# Mutations at the interface of an antibody Fv with an NAD(P)-binding domain protein

The starting design was an antibody Fv modelled against an NAD(P)-binding domain-containing protein from an Acidimicrobiia bacterium. Its heavy-chain loops lay across strands and an adjoining helix of the target, while its light chain reached neighbouring loops.

Target sequence: MDLPQRRHQCIRYPLPATRNPPPAKKRMSGPPGAGSGERPAITGPGAPGRRYRPQMPVIVVGADTELGREVAAALTARDGEVRAFVTDPSSADPLRALGIKVAVGDVSDASHIEGAAHDVFSAVLLSEAASDDRERSFAASYEEVVSAWKQGVIEAGAKRILWIGPEPMPGSLETGVECASIDSSALSAGEVASEAVRLDDLADLDNP

Starting design: VH: EVQLQESGPSLVKPSQTLSLTCSVTGDDIDYEIHSWIRKFPGNKLEYMGYIRYFGGTYYHPSLKSRISITRDTSKNQHYLQLSSVTTEDTATYYCANWPFDYWGEGTLVTVSA VL: DIVLTQSPATLSVTPGDSVSLSCRASQSVSKRLHWYQQKSHESPRLLIKYAKKLQSGIPSRFSGSGSGTDFTLSINSVETEDFGMYFCQQSGGKISTFGGGTKLEIK

A model of the two together, with the target as the first chain:
Amino acid sequence: MDLPQRRHQCIRYPLPATRNPPPAKKRMSGPPGAGSGERPAITGPGAPGRRYRPQMPVIVVGADTELGREVAAALTARDGEVRAFVTDPSSADPLRALGIKVAVGDVSDASHIEGAAHDVFSAVLLSEAASDDRERSFAASYEEVVSAWKQGVIEAGAKRILWIGPEPMPGSLETGVECASIDSSALSAGEVASEAVRLDDLADLDNP
Amino acid sequence: EVQLQESGPSLVKPSQTLSLTCSVTGDDIDYEIHSWIRKFPGNKLEYMGYIRYFGGTYYHPSLKSRISITRDTSKNQHYLQLSSVTTEDTATYYCANWPFDYWGEGTLVTVSA
Amino acid sequence: DIVLTQSPATLSVTPGDSVSLSCRASQSVSKRLHWYQQKSHESPRLLIKYAKKLQSGIPSRFSGSGSGTDFTLSINSVETEDFGMYFCQQSGGKISTFGGGTKLEIK
């Protein structure tokens, strides 16, 4: 069993039963407390909630997996651009029909990932897409694909990585990019999708 | 149902700039990688370069000083410019998407006085 | 650049023969090797992607094999519409390259 490296910042969800997540802080884009019929700011403790964050794109790498499709679809329920990265162009039309902007490229090529992830806030990374035999036949190993993803999204300037898989993201993350990990073995597909939306909505993973 | 079509002059004089257009229907060029390939007499194929999402480009090193690939997403077109052409640039020019499922019909460009 | 060497340069056969076309890369491209057919006055047609993946609409008499540096396109029982040029292409290097082609012609 590997001990967590001290440089990892990927909190893995769901949290252990003896620990509650901190209450999320609300980020306001307009005047706080404007009272002429507008909703008040949420100030109470213990209620994780929707956050006002900049409307920046989110990209789902592995949106052509069954779980990735469900995550990408759930993300479309909000304002903002949802992107998908796929290698097989036959996956593109069904996703585009949901309003998703689909980039088609080599999923194991960091420069392709960087190009598609330009200006995204979160990069959602589905581990299944890196371990799929189709994906590994493009690269020498699962770890090589994951390394290319990290390189590409970091070079693109992504603020957040959301990893989804039964195991934590391999390797270390050594930049100031926030990260969270969703344990797909501990949650149903619907719960994974809901958690991805919740984590993408937060203004700050380290200080929610 | 993706279709690509090259257009431009079939005859260019040495030292001039070759300019070609690839018109794309059935897909949005902003979300794919688009390439230019040429076929020389004698059946040699050369990958010239590509333009990807958000306009980033990569060019074959032997062409880097003479080539420009650009796009206009409002027209769903991308463009090849090759400057200072010589007779050795005579070829059939193709545009293609990545992963090369779709190719244009190709356009023969002859460089001669 | 990764050099792809195709052999033979020309292969003369009678319809019904089975043939194999070779593509050798100057360094490993893993499985990132693709096969195209190009008939006279047509654009290239993708047959096999990533060494072994037969593309939709391509007859099952075509198959691909290999990994690393040595790759083969096989045609079981050549038909008259199969005559033309065959190219391999690699996407494993910094820039993609093509082989010199094999001409499949009627004997």
């Amino acid at each position: 069993m590997d001990l967590p490296q001290r440089r990892h910042q990927c909190i893995r969800y769901p949290l252990p039963a003896t620990r509650n997540p901190p209450p999320a802080k609300k980020r306001m884009s307009g005047p706080p407390g404007a009272g002429s019929g507008e909703r008040p700011a949420i100030t109470g403790p213990g209620a994780p909630g929707r956050r006002y964050r900049p409307q920046m794109p989110v990209i789902v790498v592995g949106a052509d997996t069954e779980l990735g499709r469900e995550v990408a679809a759930a993300l479309t329920a909000r304002d903002g651009e949802v992107r998908a990265f796929v290698t097989d162009p036959s996956s593109a039309d069904p996703l585009r029909a949901l309003g998703i902007k689909v980039a088609v490229g080599d999923v194991s090529d960091a420069s392709h990932i960087e190009g598609a992830a330009h200006d995204v806030f979160s990069a959602v990374l589905l581990s299944e897409a890196a371990s799929d035999d189709r994906e590994r036949s493009f690269a020498a190993s699962y770890e090589e694909v994951v390394s290319a993803w990290k390189q590409g999204v970091i070079e693109a300037g992504a603020k957040r990585i959301l990893w989804i898989g039964p195991e934590p993201m391999p390797g270390s993350l050594e930049t100031g990019v926030e990260c969270a990990s969703i344990d797909s073995s501990a949650l149903s597909a619907g719960e994974v999708a809901s958690e991805a939306v919740r984590l993408d909505d937060l203004a700050d993973l380290d200080n929610p | 149902e993706v279709q690509l079509q090259e257009s431009g002059p079939s005859l260019v004089k040495p030292s001039q700039t070759l300019s070609l257009t690839c018109s794309v229907t059935g897909d949005d060029i902003d979300y794919e990688i688009h390439s230019w390939i040429r076929k020389f007499p004698g059946n040699k194929l050369e990958y010239m370069g590509y333009i990807r999402y958000f306009g980033g480009t990569y060019y074959h090193p032997s062409l880097k000083s003479r080539i420009s690939i650009t796009r206009d997403t409002s027209k769903n077109q991308h463009y090849l410019q090759l400057s200072s052409v010589t007779t050795e640039d005579t070829a059939t020019y193709y545009c293609a998407n990545w992963p090369f499922d779709y190719w244009g019909e190709g356009t023969l460009v002859t460089v001669s006085a | 650049d990764i050099v792809l060497t195709q052999s033979p340069a020309t292969l003369s056969v009678t319809p019904g023969d089975s043939v194999s076309l070779s593509c050798r890369a100057s360094q490993s491209v893993s499985k990132r090797l693709h096969w195209y057919q190009q008939k006279s006055h047509e654009s290239p047609r993708l047959l096999i992607k990533y060494a072994k993946k037969l593309q939709s609409g391509i007859p099952s008499r075509f198959s691909g094999s290999g990994s690393g540096t040595d790759f083969t396109l096989s045609i079981n029982s050549v038909e008259t519409e199969d005559f033309g040029m065959y190219f391999c292409q690699q996407s494993g290097g910094k820039i993609s390259t093509f082989g010199g082609g094999t001409k499949l012609e009627i004997k």

Binder residues carry H: or L: for the heavy or light chain, and target residues have no prefix. Numbering is sequential along each chain.

At the centre, H:Y53 lay against F85, A103, V104, H112, G115 and A116, flanked by H:R52 and H:F54. H:Y31 paired its backbone with that of V104, while L:R32 and L:Y50 met F138. All structures and effects described here were computed by structure prediction, and none was measured.

## 1. H:P99->F

Phenylalanine replaced H:P99, a CDR-H3 residue that rested on P89. Predicted affinity was essentially unchanged, and the starting design remained the running best. In a shifted pose, the ring met G105, D106 and H112, L:R32 gained a salt bridge with D109, and H:I33 left H112. These gains and losses may have cancelled.

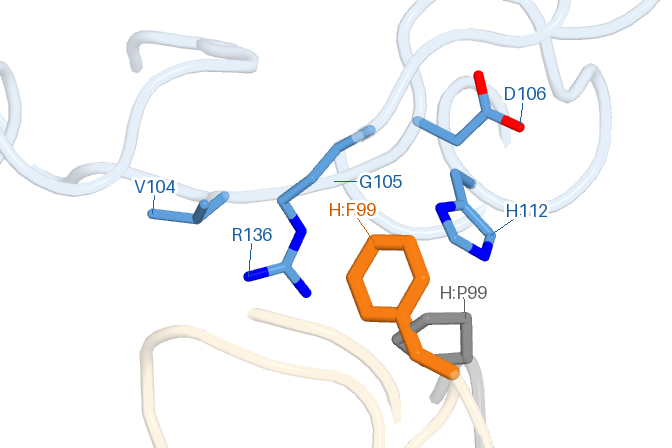
H:P99->F near V104, G105, D106 and H112, with the old binder laid onto the new pose (old side chain gray, new orange, target residues blue). In every panel, a dashed line is a polar contact in that particular model; the text follows the consensus of the predictions, so the two can differ.

## 2. L:Y50->F

This mutation removed the hydroxyl from L:Y50, which touched F138 from CDR-L2. Predicted affinity decreased. The binder shifted, placing the ring against D109, and new heavy-chain contacts with R96, V102 and H118 did not compensate. A plain ring was probably a poorer neighbour for the carboxylate than a tyrosine able to donate a hydrogen bond.

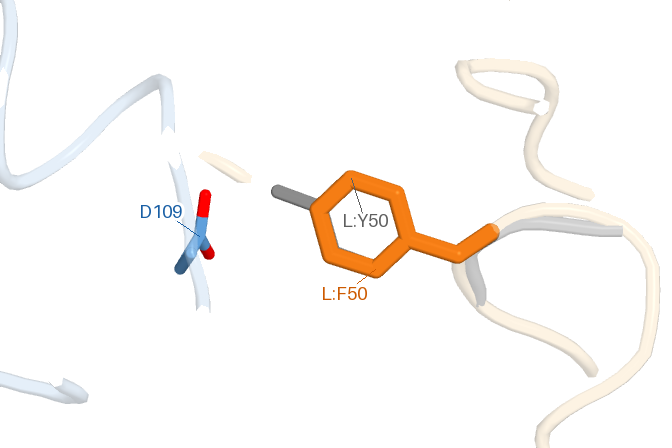
L:Y50->F beside D109, with the old binder laid onto the new pose.

## 3. H:E32->L

In CDR-H1, H:E32 only grazed V104 before it was changed to leucine. The variant had lower predicted affinity than the running best. It could not be placed reliably on the target, and the glutamate's marginal contact did not explain the loss.

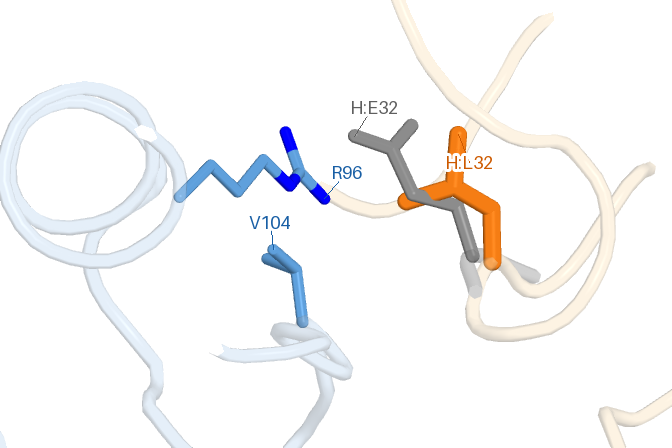
H:E32->L near R96 and V104, overlaid on the earlier pose.

## 4. H:F54->D

Aspartate replaced H:F54, the CDR-H2 ring lying against R83 and A116. Predicted affinity decreased sharply, and no dependable binding arrangement emerged. Although aspartate can pair with arginine, this site probably needed a broad nonpolar surface to cover the alanine and the arginine's flank.

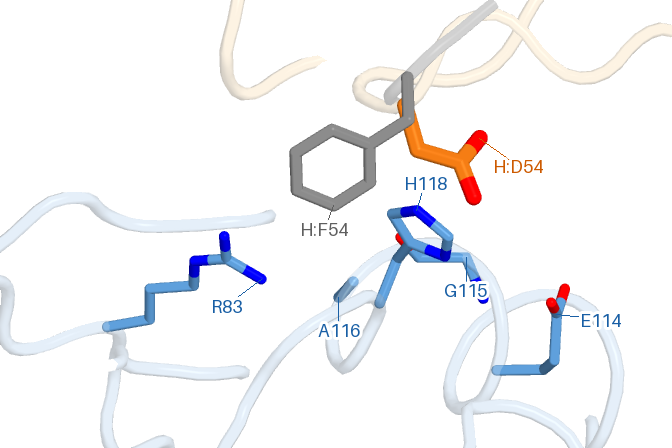
H:F54->D near R83, E114 and A116, overlaid on the earlier pose.

## 5. H:R52->N

H:R52, which formed a salt bridge from CDR-H2 to E114, became asparagine. Predicted affinity was lower, and the binder's position was uncertain. The shorter, neutral amide presumably could not replace the arginine's reach and charge at this acidic helix residue.

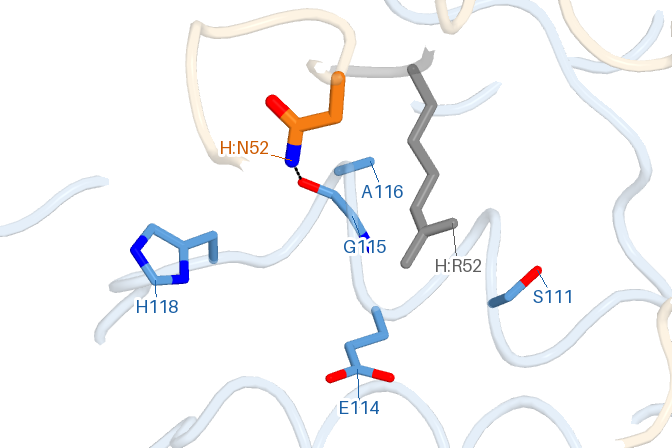
H:R52->N near S111, E114, G115 and H118.

## 6. H:F54->L, H:P99->L and L:K53->Q

Leucines replaced H:F54, which covered R83 and A116, and H:P99, which touched P89. Glutamine replaced L:K53, a CDR-L2 residue that brushed R134. Together these mutations gave much lower predicted affinity, without a reliable model of the complex. Loss of the H:F54 ring was a plausible cause, but its effect could not be separated from the others.

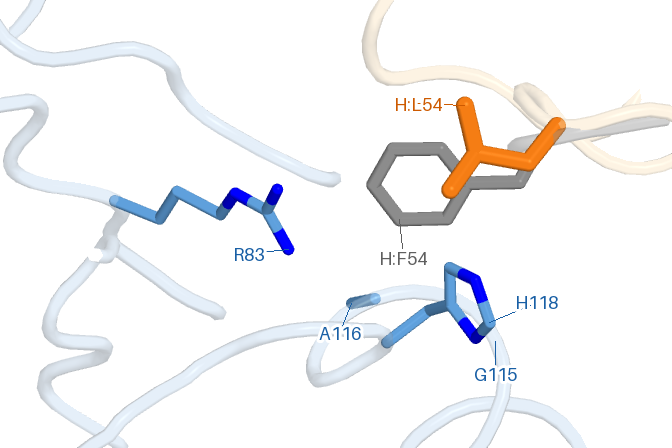
H:F54->L near R83, G115 and A116, overlaid on the earlier pose.

## 7. H:F54->Q

Here the H:F54 ring over R83 and A116 was exchanged for glutamine. A large decrease in predicted affinity followed, and the binding mode was unresolved. Because glutamine is neutral, charge alone was unlikely to explain the aspartate result. All the replacements were consistent with a need for aromatic packing.

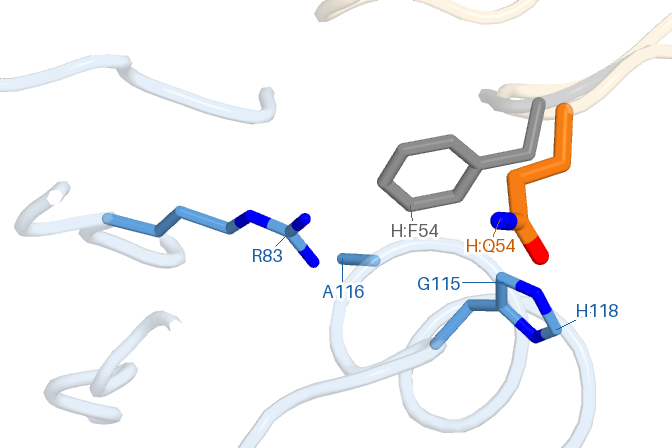
H:F54->Q near R83, G115 and A116, overlaid on the earlier pose.

## 8. H:Y31->A, H:Y53->P and L:R32->G

Alanine replaced H:Y31, which touched K101 and paired with the V104 backbone. Proline replaced the central H:Y53, which hydrogen-bonded to the backbone of V104 and G105. Glycine replaced L:R32, which had a salt bridge with D106, a hydrogen bond to S108 and contact with F138. Predicted affinity decreased, and the variant had no trustworthy placement. Removing so much side-chain surface probably weakened the grip of both chains, although no single mutation could be blamed.

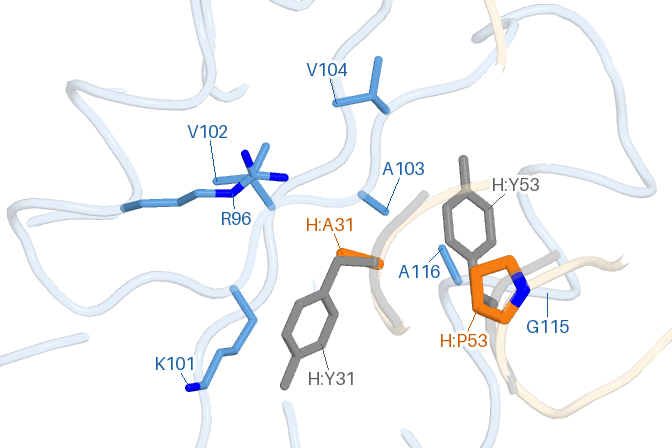
H:Y53->P and H:Y31->A near K101, A103, V104 and A116, overlaid on the earlier pose.

## 9. H:W98->T

Threonine replaced H:W98, which lay on the target loop at G105 and D106 from CDR-H3. Predicted affinity increased greatly, and this variant became the running best. The threonine itself made no persistent contact. Instead the binder shifted, so that H:D28 formed a salt bridge with R96 and H:Y31 hydrogen-bonded to D93 and R96, while H:I33 left H112. The bulky indole may have prevented a seating that engaged CDR-H1 more fully.

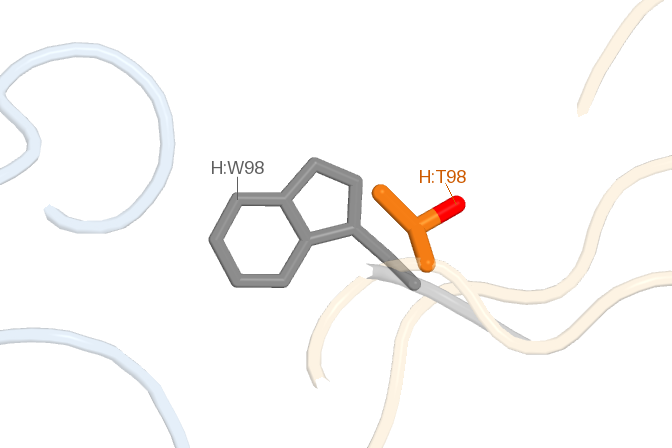
H:W98->T, with the old binder laid onto the new pose.

## 10. L:R32->Y

In the new pose, L:R32 of CDR-L1 touched F138 and formed a salt bridge with D109. With tyrosine there, predicted affinity was higher, and the mutation was carried forward alongside H:T98. The ring kept contact with both residues, and a hydrogen bond to the A110 backbone appeared. This combination apparently outweighed the lost charge pair.

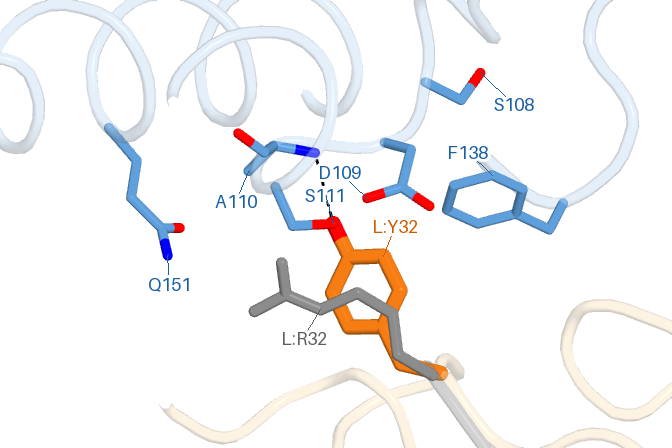
L:R32->Y near D109, A110 and F138.

## 11. L:Y32->L

Leucine replaced the new L:Y32, which contacted D109, F138 and the A110 backbone. Predicted affinity stayed about level, so tyrosine was retained. Leucine touched only F138, and a salt bridge between L:K31 and E144 disappeared. Nonpolar contact with F138 may have been sufficient for this side chain.

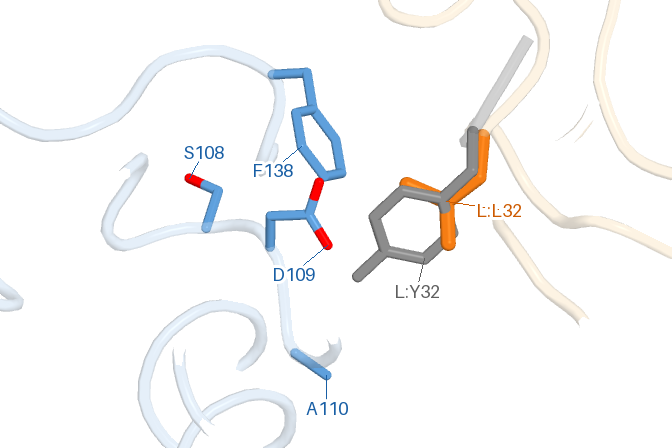
L:Y32->L near D109, A110 and F138.

## 12. L:Y32->F

This mutation kept the L:Y32 ring that met D109 and F138 but removed its hydroxyl. Predicted affinity was much lower than for the running best. The packing persisted, while the hydrogen bond to A110 was lost. Leucine had also lacked that bond at little cost, so the contacts alone did not explain the result. Possibly a rigid ring beside D109 was favorable only with a polar anchor.

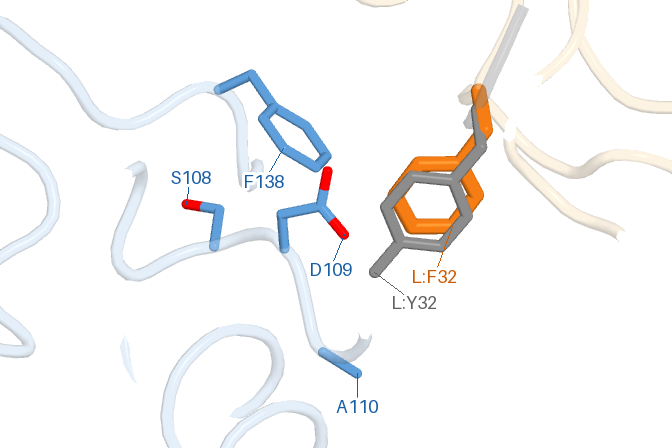
L:Y32->F near D109, A110 and F138.

## 13. L:S91->R

Arginine was introduced in CDR-L3 at L:S91, which had only faint contact with S111. There was no appreciable change in predicted affinity, and serine was kept. The longer side chain found no stable partner on the target, which probably explained its lack of effect.

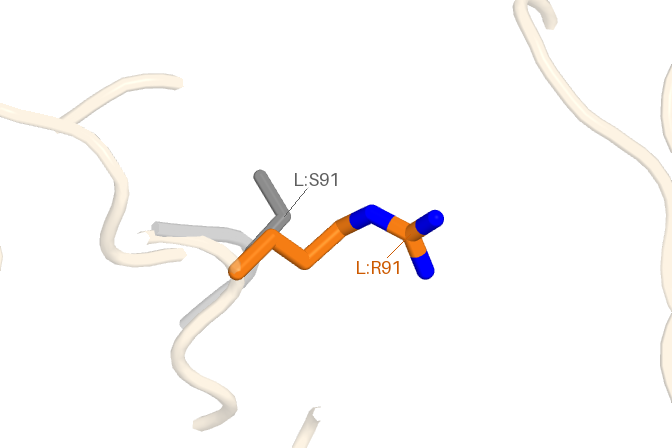
Close-up of L:S91->R.

## 14. H:Y53->R

H:Y53 sat among A103, V104, H112, G115 and A116 and hydrogen-bonded to the V104 backbone. Changing it to arginine decreased predicted affinity steeply and left the binder without a well-defined position. A flexible, charged side chain was probably ill suited to this largely nonpolar patch, where tyrosine supplied both a flat surface and a hydrogen bond.

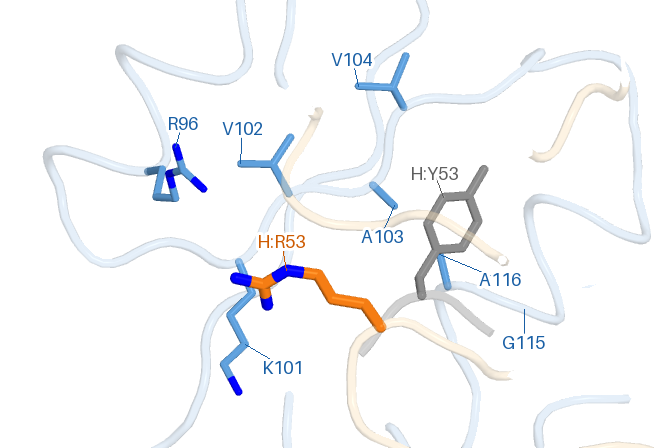
H:Y53->R near A103, V104, G115 and A116, overlaid on the earlier pose.

## 15. H:D28->Y, H:E32->A and H:T98->N

Tyrosine replaced H:D28, the salt-bridge partner of R96, and alanine replaced H:E32, which had no lasting target contact. Asparagine replaced H:T98, which by now touched H112. Predicted affinity increased, and all three mutations entered the running best.

H:Y28 lay against R96, H:N98 added a hydrogen bond to H112, and H:A32 remained without a steady partner. H:Y31 lost its hydrogen bond to R96. Aromatic packing on the arginine or the new bond to the histidine could have helped, but neither was tested alone.

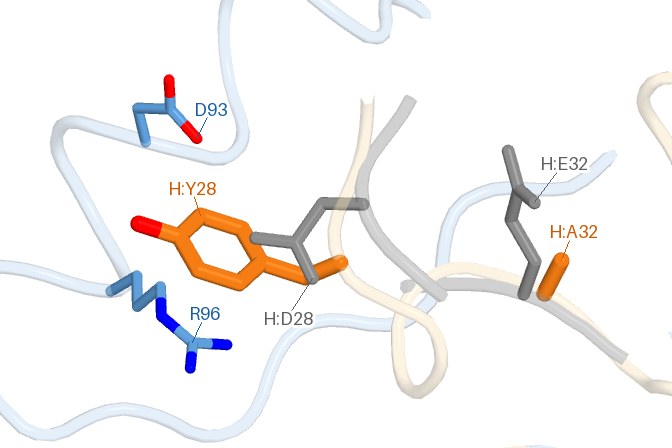
H:D28->Y and H:E32->A, shown with D93 and R96.

## 16. L:Y50->F

Phenylalanine again replaced L:Y50, which now touched D109 and F138 and hydrogen-bonded to D109. Predicted affinity was far lower. The ring kept its packing but lost the hydrogen bond. Elsewhere, the bond from H:N98 to H112 disappeared, as did contacts of H:Y28 with R96 and H:P99 with V104, although H:Y31 regained its bond to R96 and L:K53 met F138. Together with variant 2, this suggested that the hydroxyl helped seat the wider interface.

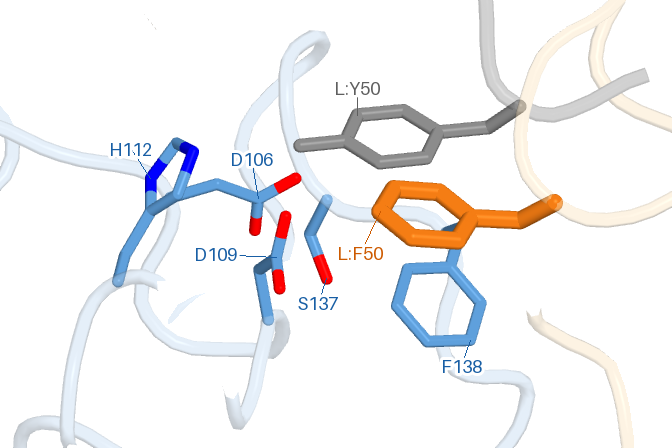
L:Y50->F near D106, D109, H112 and F138.

## The resulting design and the target's preferences

Variant 15 was the overall best, with much higher predicted affinity than the start and a confidently modelled interface. Relative to the starting design, it carried H:D28->Y, H:E32->A, H:W98->N and L:R32->Y.

Final design: VH: EVQLQESGPSLVKPSQTLSLTCSVTGDYIDYAIHSWIRKFPGNKLEYMGYIRYFGGTYYHPSLKSRISITRDTSKNQHYLQLSSVTTEDTATYYCANNPFDYWGEGTLVTVSA VL: DIVLTQSPATLSVTPGDSVSLSCRASQSVSKYLHWYQQKSHESPRLLIKYAKKLQSGIPSRFSGSGSGTDFTLSINSVETEDFGMYFCQQSGGKISTFGGGTKLEIK

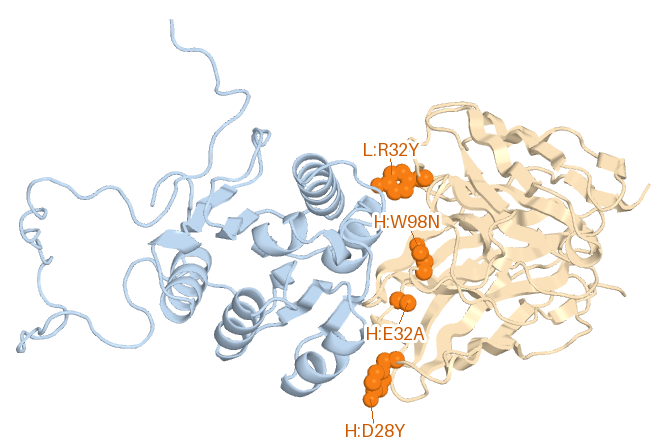
The final complex, with the target pale blue, the binder pale orange and side chains that differ from the start as orange spheres.

The predictions favored an intact CDR-H2 core: positive H:R52 opposite E114, H:Y53 on the patch spanning A103, V104, G115 and A116, and aromatic H:F54 against R83 and the neighbouring strand. They preferred a small polar residue to tryptophan at H:98, in a pose where H:Y28, H:D30 and H:Y31 gathered around R96. Near D109 and F138, they favored tyrosine at L:50 and tyrosine or leucine at L:32.

The changes to avoid, according to the predictions, were removing the CDR-H2 rings or positive charge, placing leucine at H:32, and substituting phenylalanine for the tyrosine at L:32 or L:50.